Researcher: The target is a bacterial PTS EIIA type-4 domain-containing protein, and the binder is a nanobody.

Target sequence: MTRALLITHGDLAQGLLSAATQIVGPITDVDCLSNRGLSRDELVLRIGEWLDRDEDPVLLLVDFPGSSCHISSSIALRTRPGRAPLLCGVNLMMLVGLVNKRHELSGDELSQACLESARRSLQCKETSA

Starting nanobody: QVQLQESGGGLVQAGGSLRLSCAASGRTISSFAMGWFRQAPGKEREFVAAIDWNGGITYDADSVKGRFAISRDNAKNTVYLQMNSLKPEDTAVYYCAANGYGSISGRPSGYDYWGQGTQVTVSS

Structure prediction before any mutation:
């Protein structure tokens, strides 16, 4: 079953995991890493160490495109070709989608399903008559 | 950079109770998920119980569910395993483990830091 790492500024990763846990119950093998207090080299190293824990399928979820979290994740993956899809723009429904679908999907199929869940949660609704 | 030290193991009669402690040093463990694993002679290390970084979520192996309870005291930088209704098949070396990325796992590979282990022997 696919493991995931959320790499974000501040406490966003922990907050997302906490909220997802309230929605779907206990979640295993979805980890959090904040860039707070880490240099770029330290963040890259921590991501790489997490990726190298085992050979199970993995997925990286980062806060937004172009962020230091995105850049550091890309650097860690540069020496690990094909190791993980990297998704940007993490939100609550991306994580809920991951938890619901990772038991049956992996790799590119899982990442596309997670993106779809995330995108569908972004709506602008007008309720005027 | 985290050192874990287990204590509280020993010999106990079947049906008895023990409480294991895991004292952490080097760093506070308040953002760590913590786990207990055990290994009987000739067997692979097996998952026992885990607790997440804020203590709100626990996860127990089926073989110990209802008998063992993991808990944590972040003020004392310590994790506990309360073991009740002990059986001879619980005989093993018990290891404390820590995941600095904060989530629980049933896999040994989900933990970066390990204690030296404490022996628990349950006699019939």
């Amino acid at each position: 079953m696919t493991r995931a790492l959320l790499i974000t500024h501040g406490d966003l990763a922990q907050g997302l995991l906490s909220a997802a846990t309230q929605i779907v119950g206990p979640i295993t093998d979805v980890d959090c890493l904040s860039n707070r207090g880490l240099s770029r080299d330290e963040l890259v190293l921590r991501i790489g160490e997490w990726l190298d824990r085992d050979e199970d399928p993995v997925l990286l979820l980062v806060d937004f495109p172009g962020s230091s979290c995105h850049i550091s994740s890309s650097i860690a993956l540069r020496t690990r070709p094909g190791r993980a899809p990297l998704l940007c723009g993490v939100n609550l429904m991306m994580l809920v989608g991951l938890v619901n679908k990772r038991h049956e999907l992996s790799g590119d199929e899982l990442s596309q399903a997670c993106l779809e869940s995330a995108r569908r949660s972004l709506q602008c609704k007008e309720t005027s008559a | 950079q985290v050192q874990l030290q287990e204590s509280g193991g020993g010999l106990v009669q079947a049906g008895g109770s023990l409480r294991l402690s895991c004292a952490a040093s080097g760093r506070t463990i308040s953002s760590f998920a913590m786990g207990w694993f055990r290994q009987a002679p000739g067997k692979e290390r097996e998952f026992v119980a885990a607790i997440d970084w804020n203590g709100g979520i626990t996860y127990d192996a089926d073989s110990v569910k209802g008998r063992f309870a993991i808990s944590r005291d972040n003020a004392k930088n310590t994790v506990y395993l309360q073991m009740n209704s002990l059986k001879p098949e619980d005989t093993a070396v018990y290891y404390c483990a820590a995941n600095g990325y904060g989530s629980i796992s049933g896999r040994p590979s989900g933990y970066d830091y390990w204690g030296q282990g404490t022996q628990v022997t349950v006699s019939s």

Where do they meet?

Modeller: Numbering sequentially along each chain, rather than by an antibody scheme, the nanobody's CDR3 lies along the target's Asp29 to Leu33, beside the helix bearing Arg46, Trp50 and Arg53. CDR2 reaches target Gln14, Thr21 and Pro26. All structures and binding outcomes here are computed, not measured.

Researcher: With the starting nanobody as the reference, is R107D predicted to make it less effective at binding?

Modeller: Yes, far less effective, with no reliable binding pose. Binder Arg107 forms salt bridges with target Asp29, Asp54 and Asp56. An aspartate there probably repels this acidic patch.

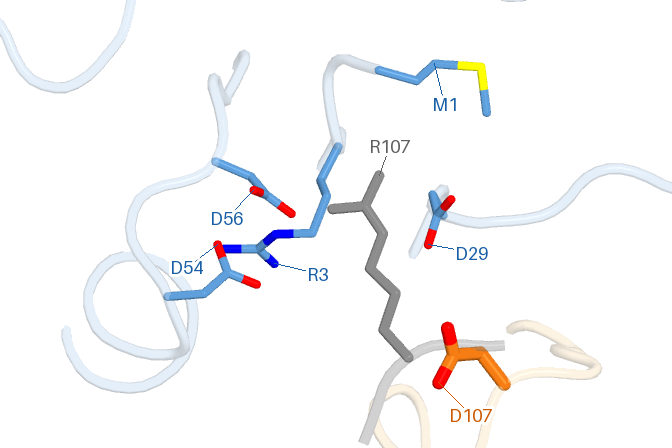
R107D near target Asp29, Asp54 and Asp56, with the old side chain gray, the new one orange and target residues blue. These views use one predicted model apiece and draw its polar contacts as dashes; the description keeps to bonds found in a majority of the models.

Researcher: Is N99D+S109T+G110S likely to make the binder stickier?

Modeller: No, likely much less sticky. Binder Asn99 hydrogen-bonds to target Asp31 and Arg53; aspartate bridges to Arg53 but puts a negative charge beside Asp31. The other replacements preserve their contacts. Repulsion is plausible, though no replacement is isolated.

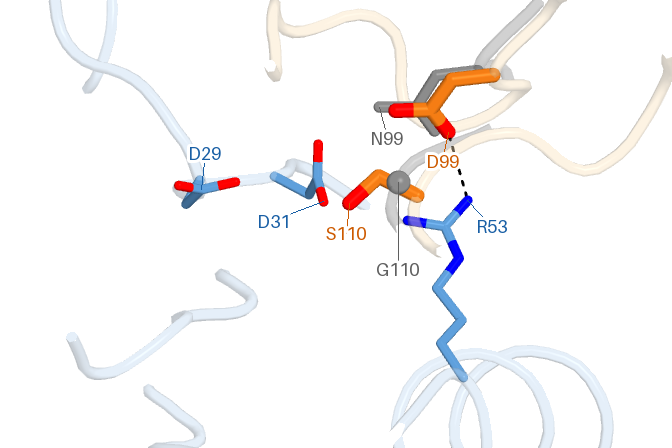
N99D and G110S near target Asp31 and Arg53.

Researcher: Is Y101D a predicted upgrade or downgrade?

Modeller: A large downgrade, with no convincing pose. Binder Tyr101 nestles against target Asp31, Leu33, Arg46, Trp50 and Arg53, hydrogen-bonds to Arg46 and pairs backbones with Cys32. A small, charged aspartate presumably cannot replace that ring.

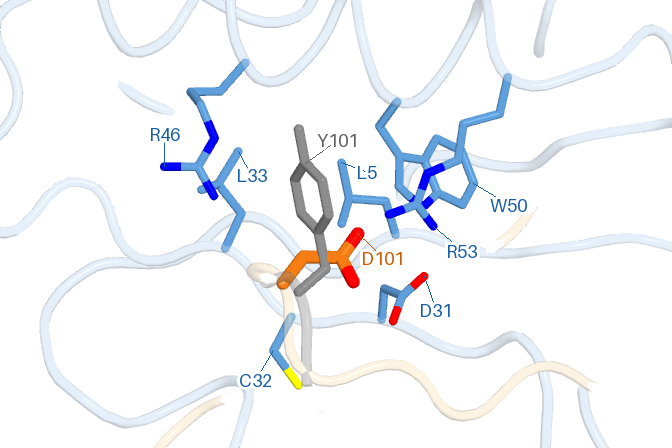
Y101D overlaid on the reference pose, near target Leu33, Arg46 and Trp50.

Researcher: Is S103R expected to weaken binding?

Modeller: Yes, greatly. Binder Ser103 hydrogen-bonds to target Asp31 and the Val30 backbone. Arginine loses those bonds and lies against Leu17, Val30, Asp31 and Cys32, probably too bulky for this spot.

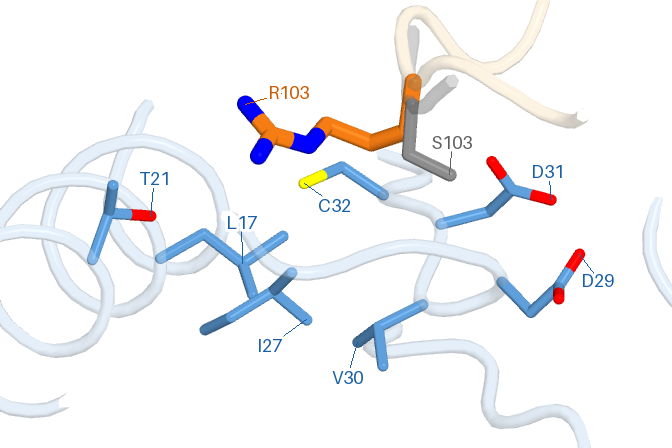
S103R near target Leu17, Val30, Asp31 and Cys32.

Researcher: Is Y101G+R107N+D112S likely to be stickier?

Modeller: No, likely far less sticky, and its placement is uncertain. It removes the binder's tyrosine ring, the arginine facing the acidic patch, and Asp112's salt bridge to target Arg53. This candidate alone cannot separate those losses.

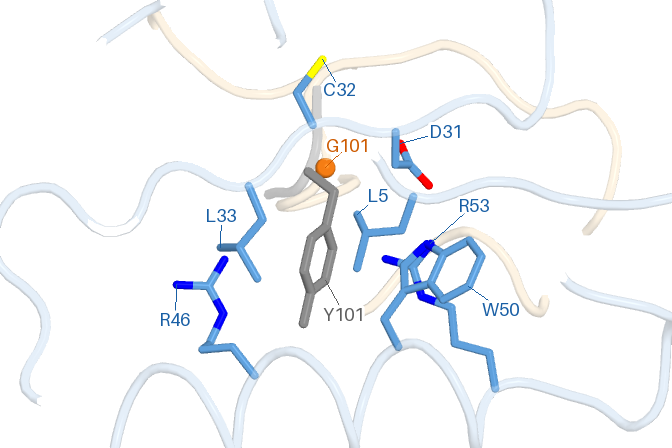
Y101G overlaid on the reference pose, near target Leu33, Trp50 and Arg53.

Researcher: Is I104M an upgrade or a downgrade?

Modeller: A predicted upgrade, and it becomes the reference. Binder Ile104 rests against target Thr28 and pairs backbones with Asp29. Methionine keeps only the backbone bond, so the contacts don't explain the gain.

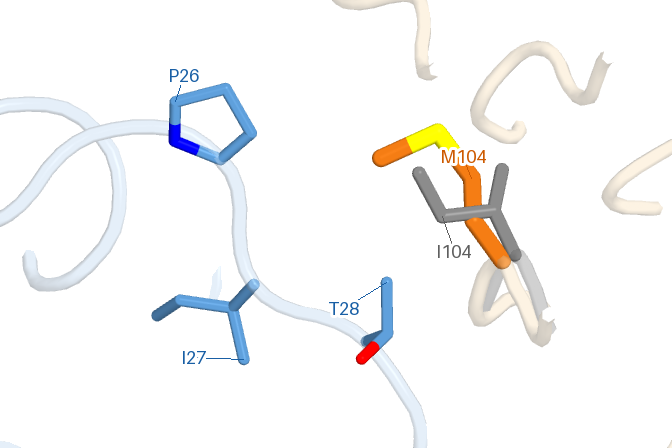
I104M near target Pro26, Ile27 and Thr28.

Researcher: Does S103G make the modelled binder less effective?

Modeller: No, more effective, so it joins I104M in the reference. Glycine gives up serine's hydrogen bonds to the target's Asp29 and Val30 backbone but keeps its own backbone bond to Asp31. Given arginine's result, a minimal residue may let the loop settle against the strand.

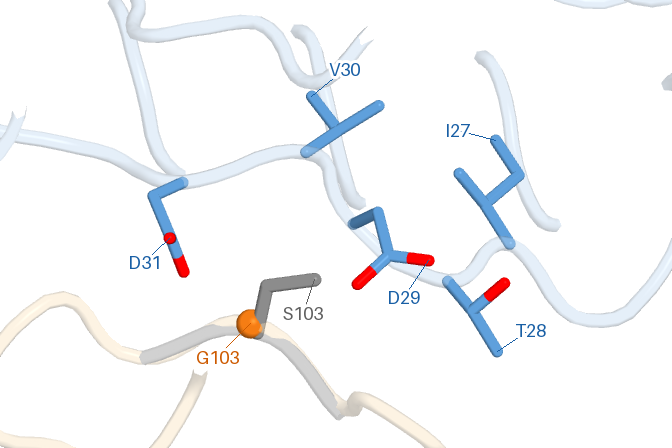
S103G near target Asp29, Val30 and Asp31.

Researcher: Is R107S likely to make it stickier?

Modeller: No, likely unchanged, so the reference stays. Serine makes no lasting target contact, losing the salt bridges and a hydrogen bond to target Met1, but also the like-charge encounter with target Arg3. R107D's penalty therefore probably comes from the added negative charge.

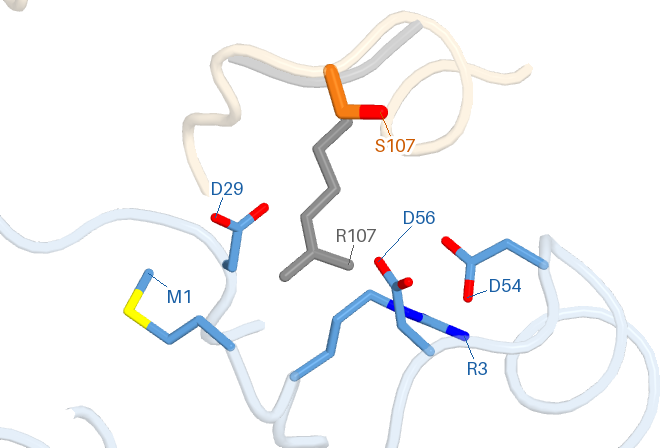
R107S near target Met1, Arg3, Asp29, Asp54 and Asp56.

Researcher: Which way do the predictions go for Y111R?

Modeller: A steep downgrade, without a dependable pose. Binder Tyr111 only grazes target Arg53, so lost contact explains little. Arginine may repel Arg53, or the tyrosine may support CDR3's shape.

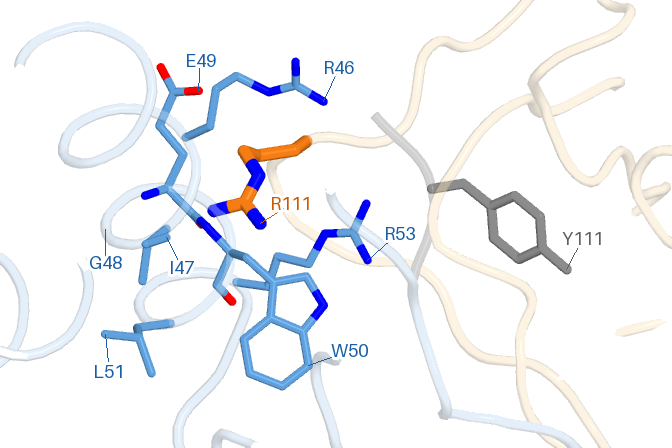
Y111R overlaid on the reference pose, near target Arg46, Trp50 and Arg53.

Researcher: Is Y101R+S105T+R107L expected to bind less effectively?

Modeller: Yes, far less, and no trustworthy pose emerges. It alters binder Ser105, which hydrogen-bonds to target Asp29, removes Arg107's bridges, and swaps the tyrosine for a positive charge near target Arg46 and Arg53. That swap is a suspect, but isn't isolated.

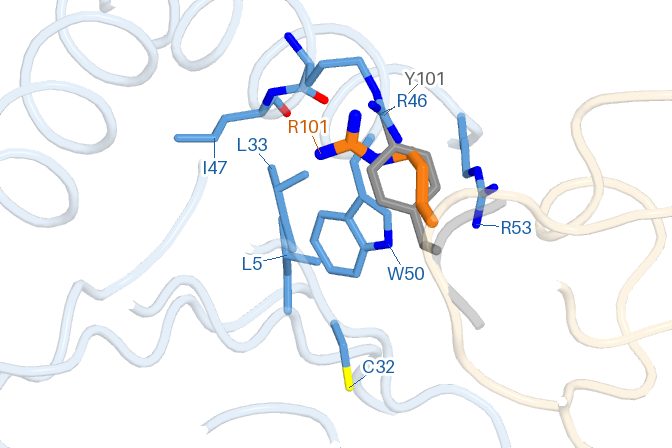
Y101R overlaid on the reference pose, near target Arg46, Trp50 and Arg53.

Researcher: Is S109E likely to be stickier?

Modeller: No, likely unchanged, and it isn't kept. Glutamate still touches target Asp54 but loses serine's hydrogen bond, while binder Arg107 loses some contact with target Met1, Arg3 and Asp29. This edge of the interface seems forgiving.

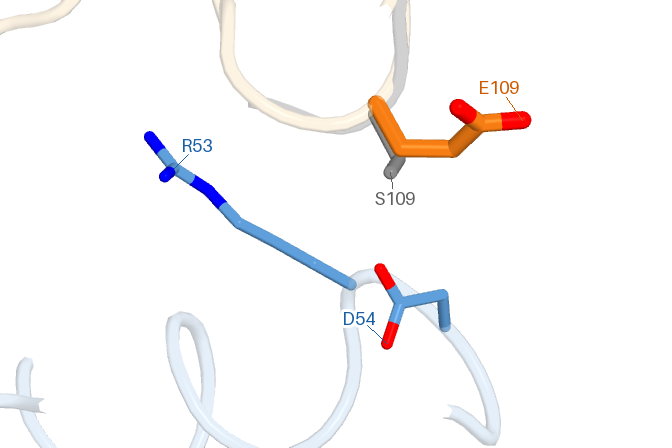
S109E near target Arg53 and Asp54.

Researcher: Is R107N an upgrade or a downgrade?

Modeller: Neither; a predicted sideways move, so arginine stays. Asparagine only brushes target Asp29 and Asp56. Elsewhere, binder Tyr101 loses a hydrogen bond to target Arg46, binder Arg27 nears that same positive residue, and binder Trp53 gains contact with target Leu17. Again, a neutral polar residue appears sufficient.

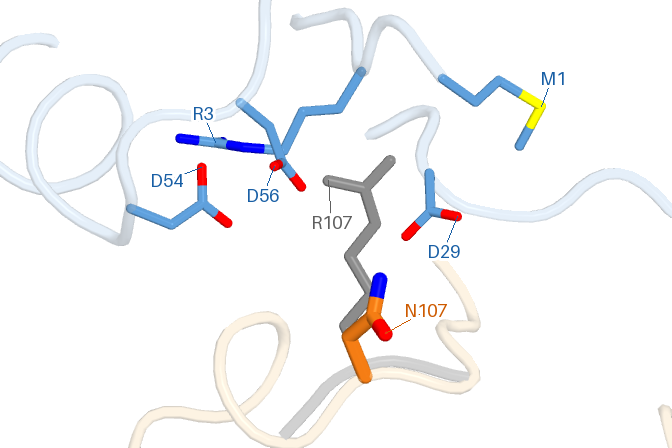
R107N near target Asp29, Asp54 and Asp56.

Researcher: Does D112S reduce predicted binding?

Modeller: No, it is about equally effective, and the reference stands. A hydrogen bond replaces the salt bridge to target Arg53, and binder Trp53 picks up target Leu17. With R107N also tolerated, Y101G looks the likely cause of the earlier Y101G+R107N+D112S loss, although the reference has since changed.

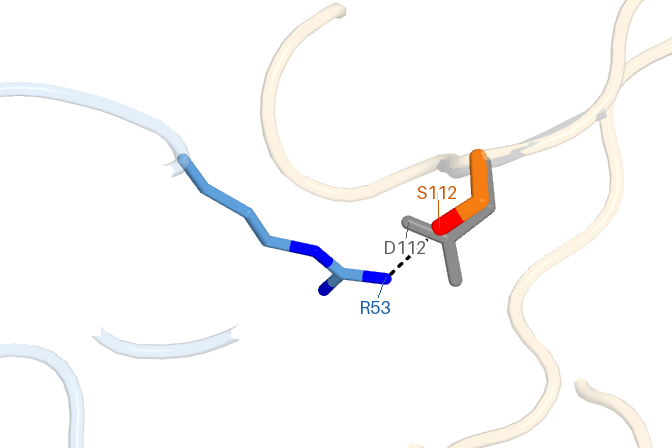
D112S beside target Arg53.

Researcher: Is Y59H+G100S+D112S likely to be stickier?

Modeller: No, likely unchanged, so none is kept. Binder His59 rests on target Thr28 as tyrosine does, Ser100 loses glycine's faint contact with target Arg46, and Ser112 again hydrogen-bonds to target Arg53.

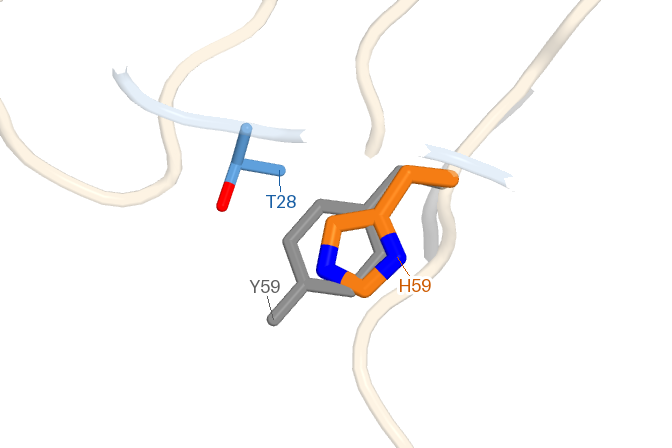
Y59H beside target Thr28.

Researcher: Is Y101I an upgrade or a downgrade?

Modeller: A large predicted downgrade. Isoleucine retains the backbone pairing with target Cys32 and touches Asp31, Trp50 and Arg53, but loses Leu33 and Arg46, hydrogen bonds included. Hydrophobicity alone seems insufficient without tyrosine's reach and polar tip.

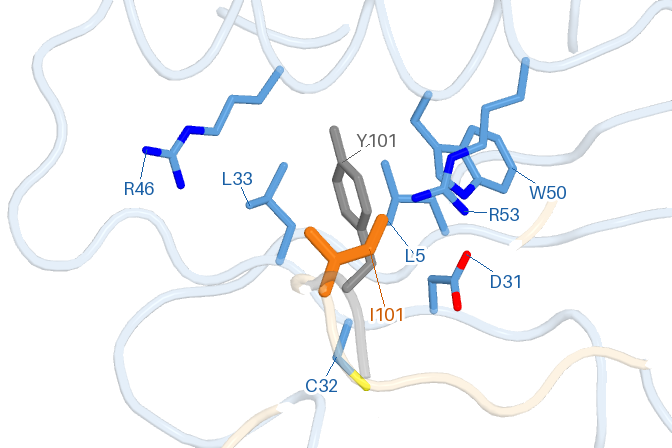
Y101I near target Leu33, Arg46, Trp50 and Arg53.

Researcher: Is A33G+I57S+G106P expected to bind less effectively?

Modeller: No, more effectively, and all three enter the reference. Binder position 33 has no lasting target contact either way. Ser57 merely skims target Thr21, Pro26 and Ile27, whereas isoleucine sits against Thr21 and Pro26. Binder Pro106 adds contact with target Thr28, and binder Trp53 with target Leu17. Proline may also stiffen CDR3, but the credit can't be divided.

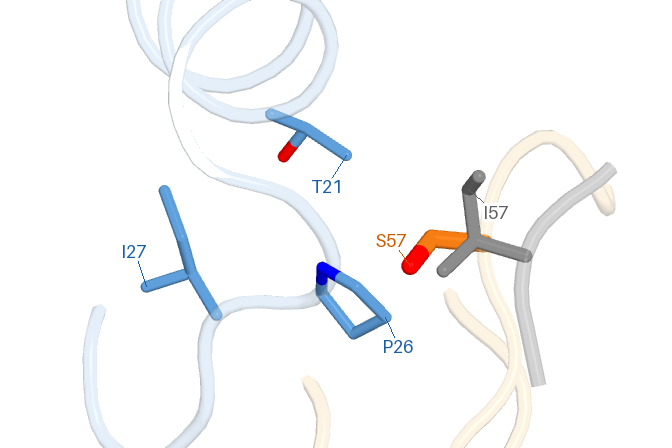
I57S near target Thr21, Pro26 and Ile27.

Researcher: Is S105N likely to make it stickier?

Modeller: No, likely unchanged, so serine stays. Asparagine loses the hydrogen bond to target Asp29, only grazing it and Arg3, and binder Arg107 loses some contact with target Met1, Asp29 and Asp56. These contacts appear dispensable.

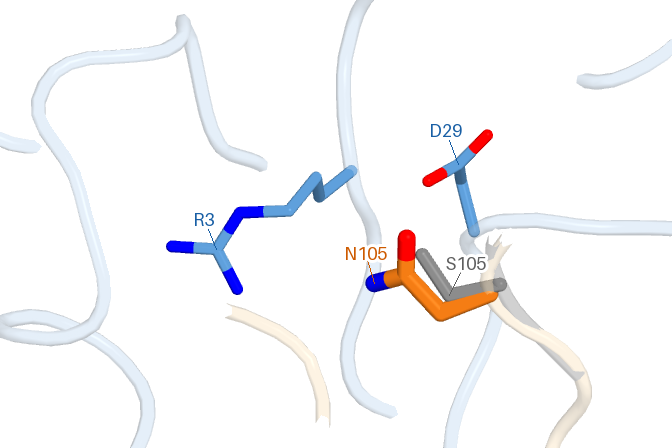
S105N near target Arg3 and Asp29.

Researcher: Is G100Y+G103A+Y111R an upgrade or a downgrade?

Modeller: A large predicted downgrade, with no credible pose. Binder Gly100 and Gly103 make backbone hydrogen bonds to target Arg46 and Asp31, respectively, and side chains might crowd them. However, Y111R is very damaging alone, so the other replacements can't be judged.

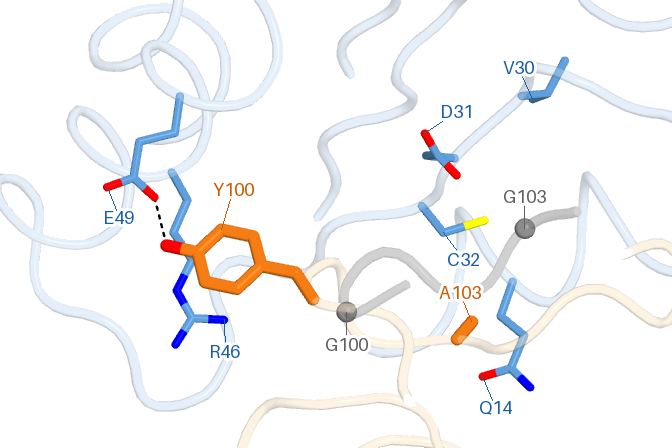
G100Y and G103A near target Asp31, Cys32 and Arg46.

Researcher: Which design comes out best overall?

Modeller: The one carrying A33G+I57S+S103G+I104M+G106P. It is predicted to bind far better than the start, with a confidently modelled interface.

Final nanobody: QVQLQESGGGLVQAGGSLRLSCAASGRTISSFGMGWFRQAPGKEREFVAAIDWNGGSTYDADSVKGRFAISRDNAKNTVYLQMNSLKPEDTAVYYCAANGYGGMSPRPSGYDYWGQGTQVTVSS

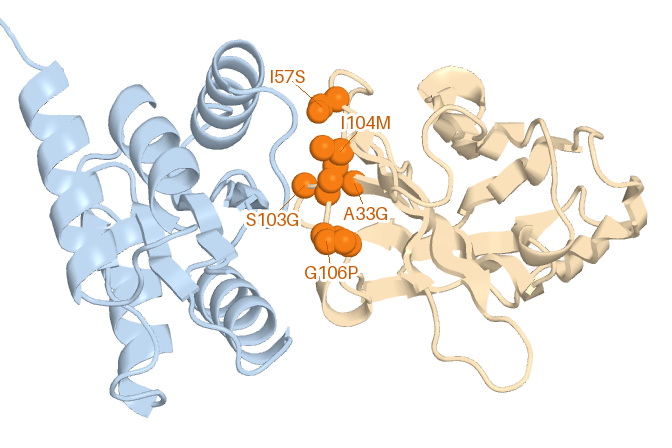
The final complex, with the target pale blue, the binder pale orange and side chains that differ from the start as orange spheres.

Researcher: What does this target want from a binder?

Modeller: The predictions favor a CDR3 whose backbone, at binder positions 101, 103 and 104, hydrogen-bonds along target Cys32, Asp31 and Asp29. Tyrosine at 101 is the apparent anchor, reaching target Leu33, Arg46, Trp50 and Arg53. They favor glycine at 103, methionine at 104 and, as a set, Gly33, Ser57 and Pro106. Binder Asn99 links target Asp31 and Arg53, and binder Trp53 covers target Gln14, Leu17 and Ser18, though neither is varied alone.

Binder positions 105, 107, 109 and 112 accept certain other polar side chains, and the salt bridges seem optional. The predictions argue against replacing Tyr101, against arginine at 103 or 111, and against negative charge at 107 or, less certainly, 99, where the target presents aspartates of its own.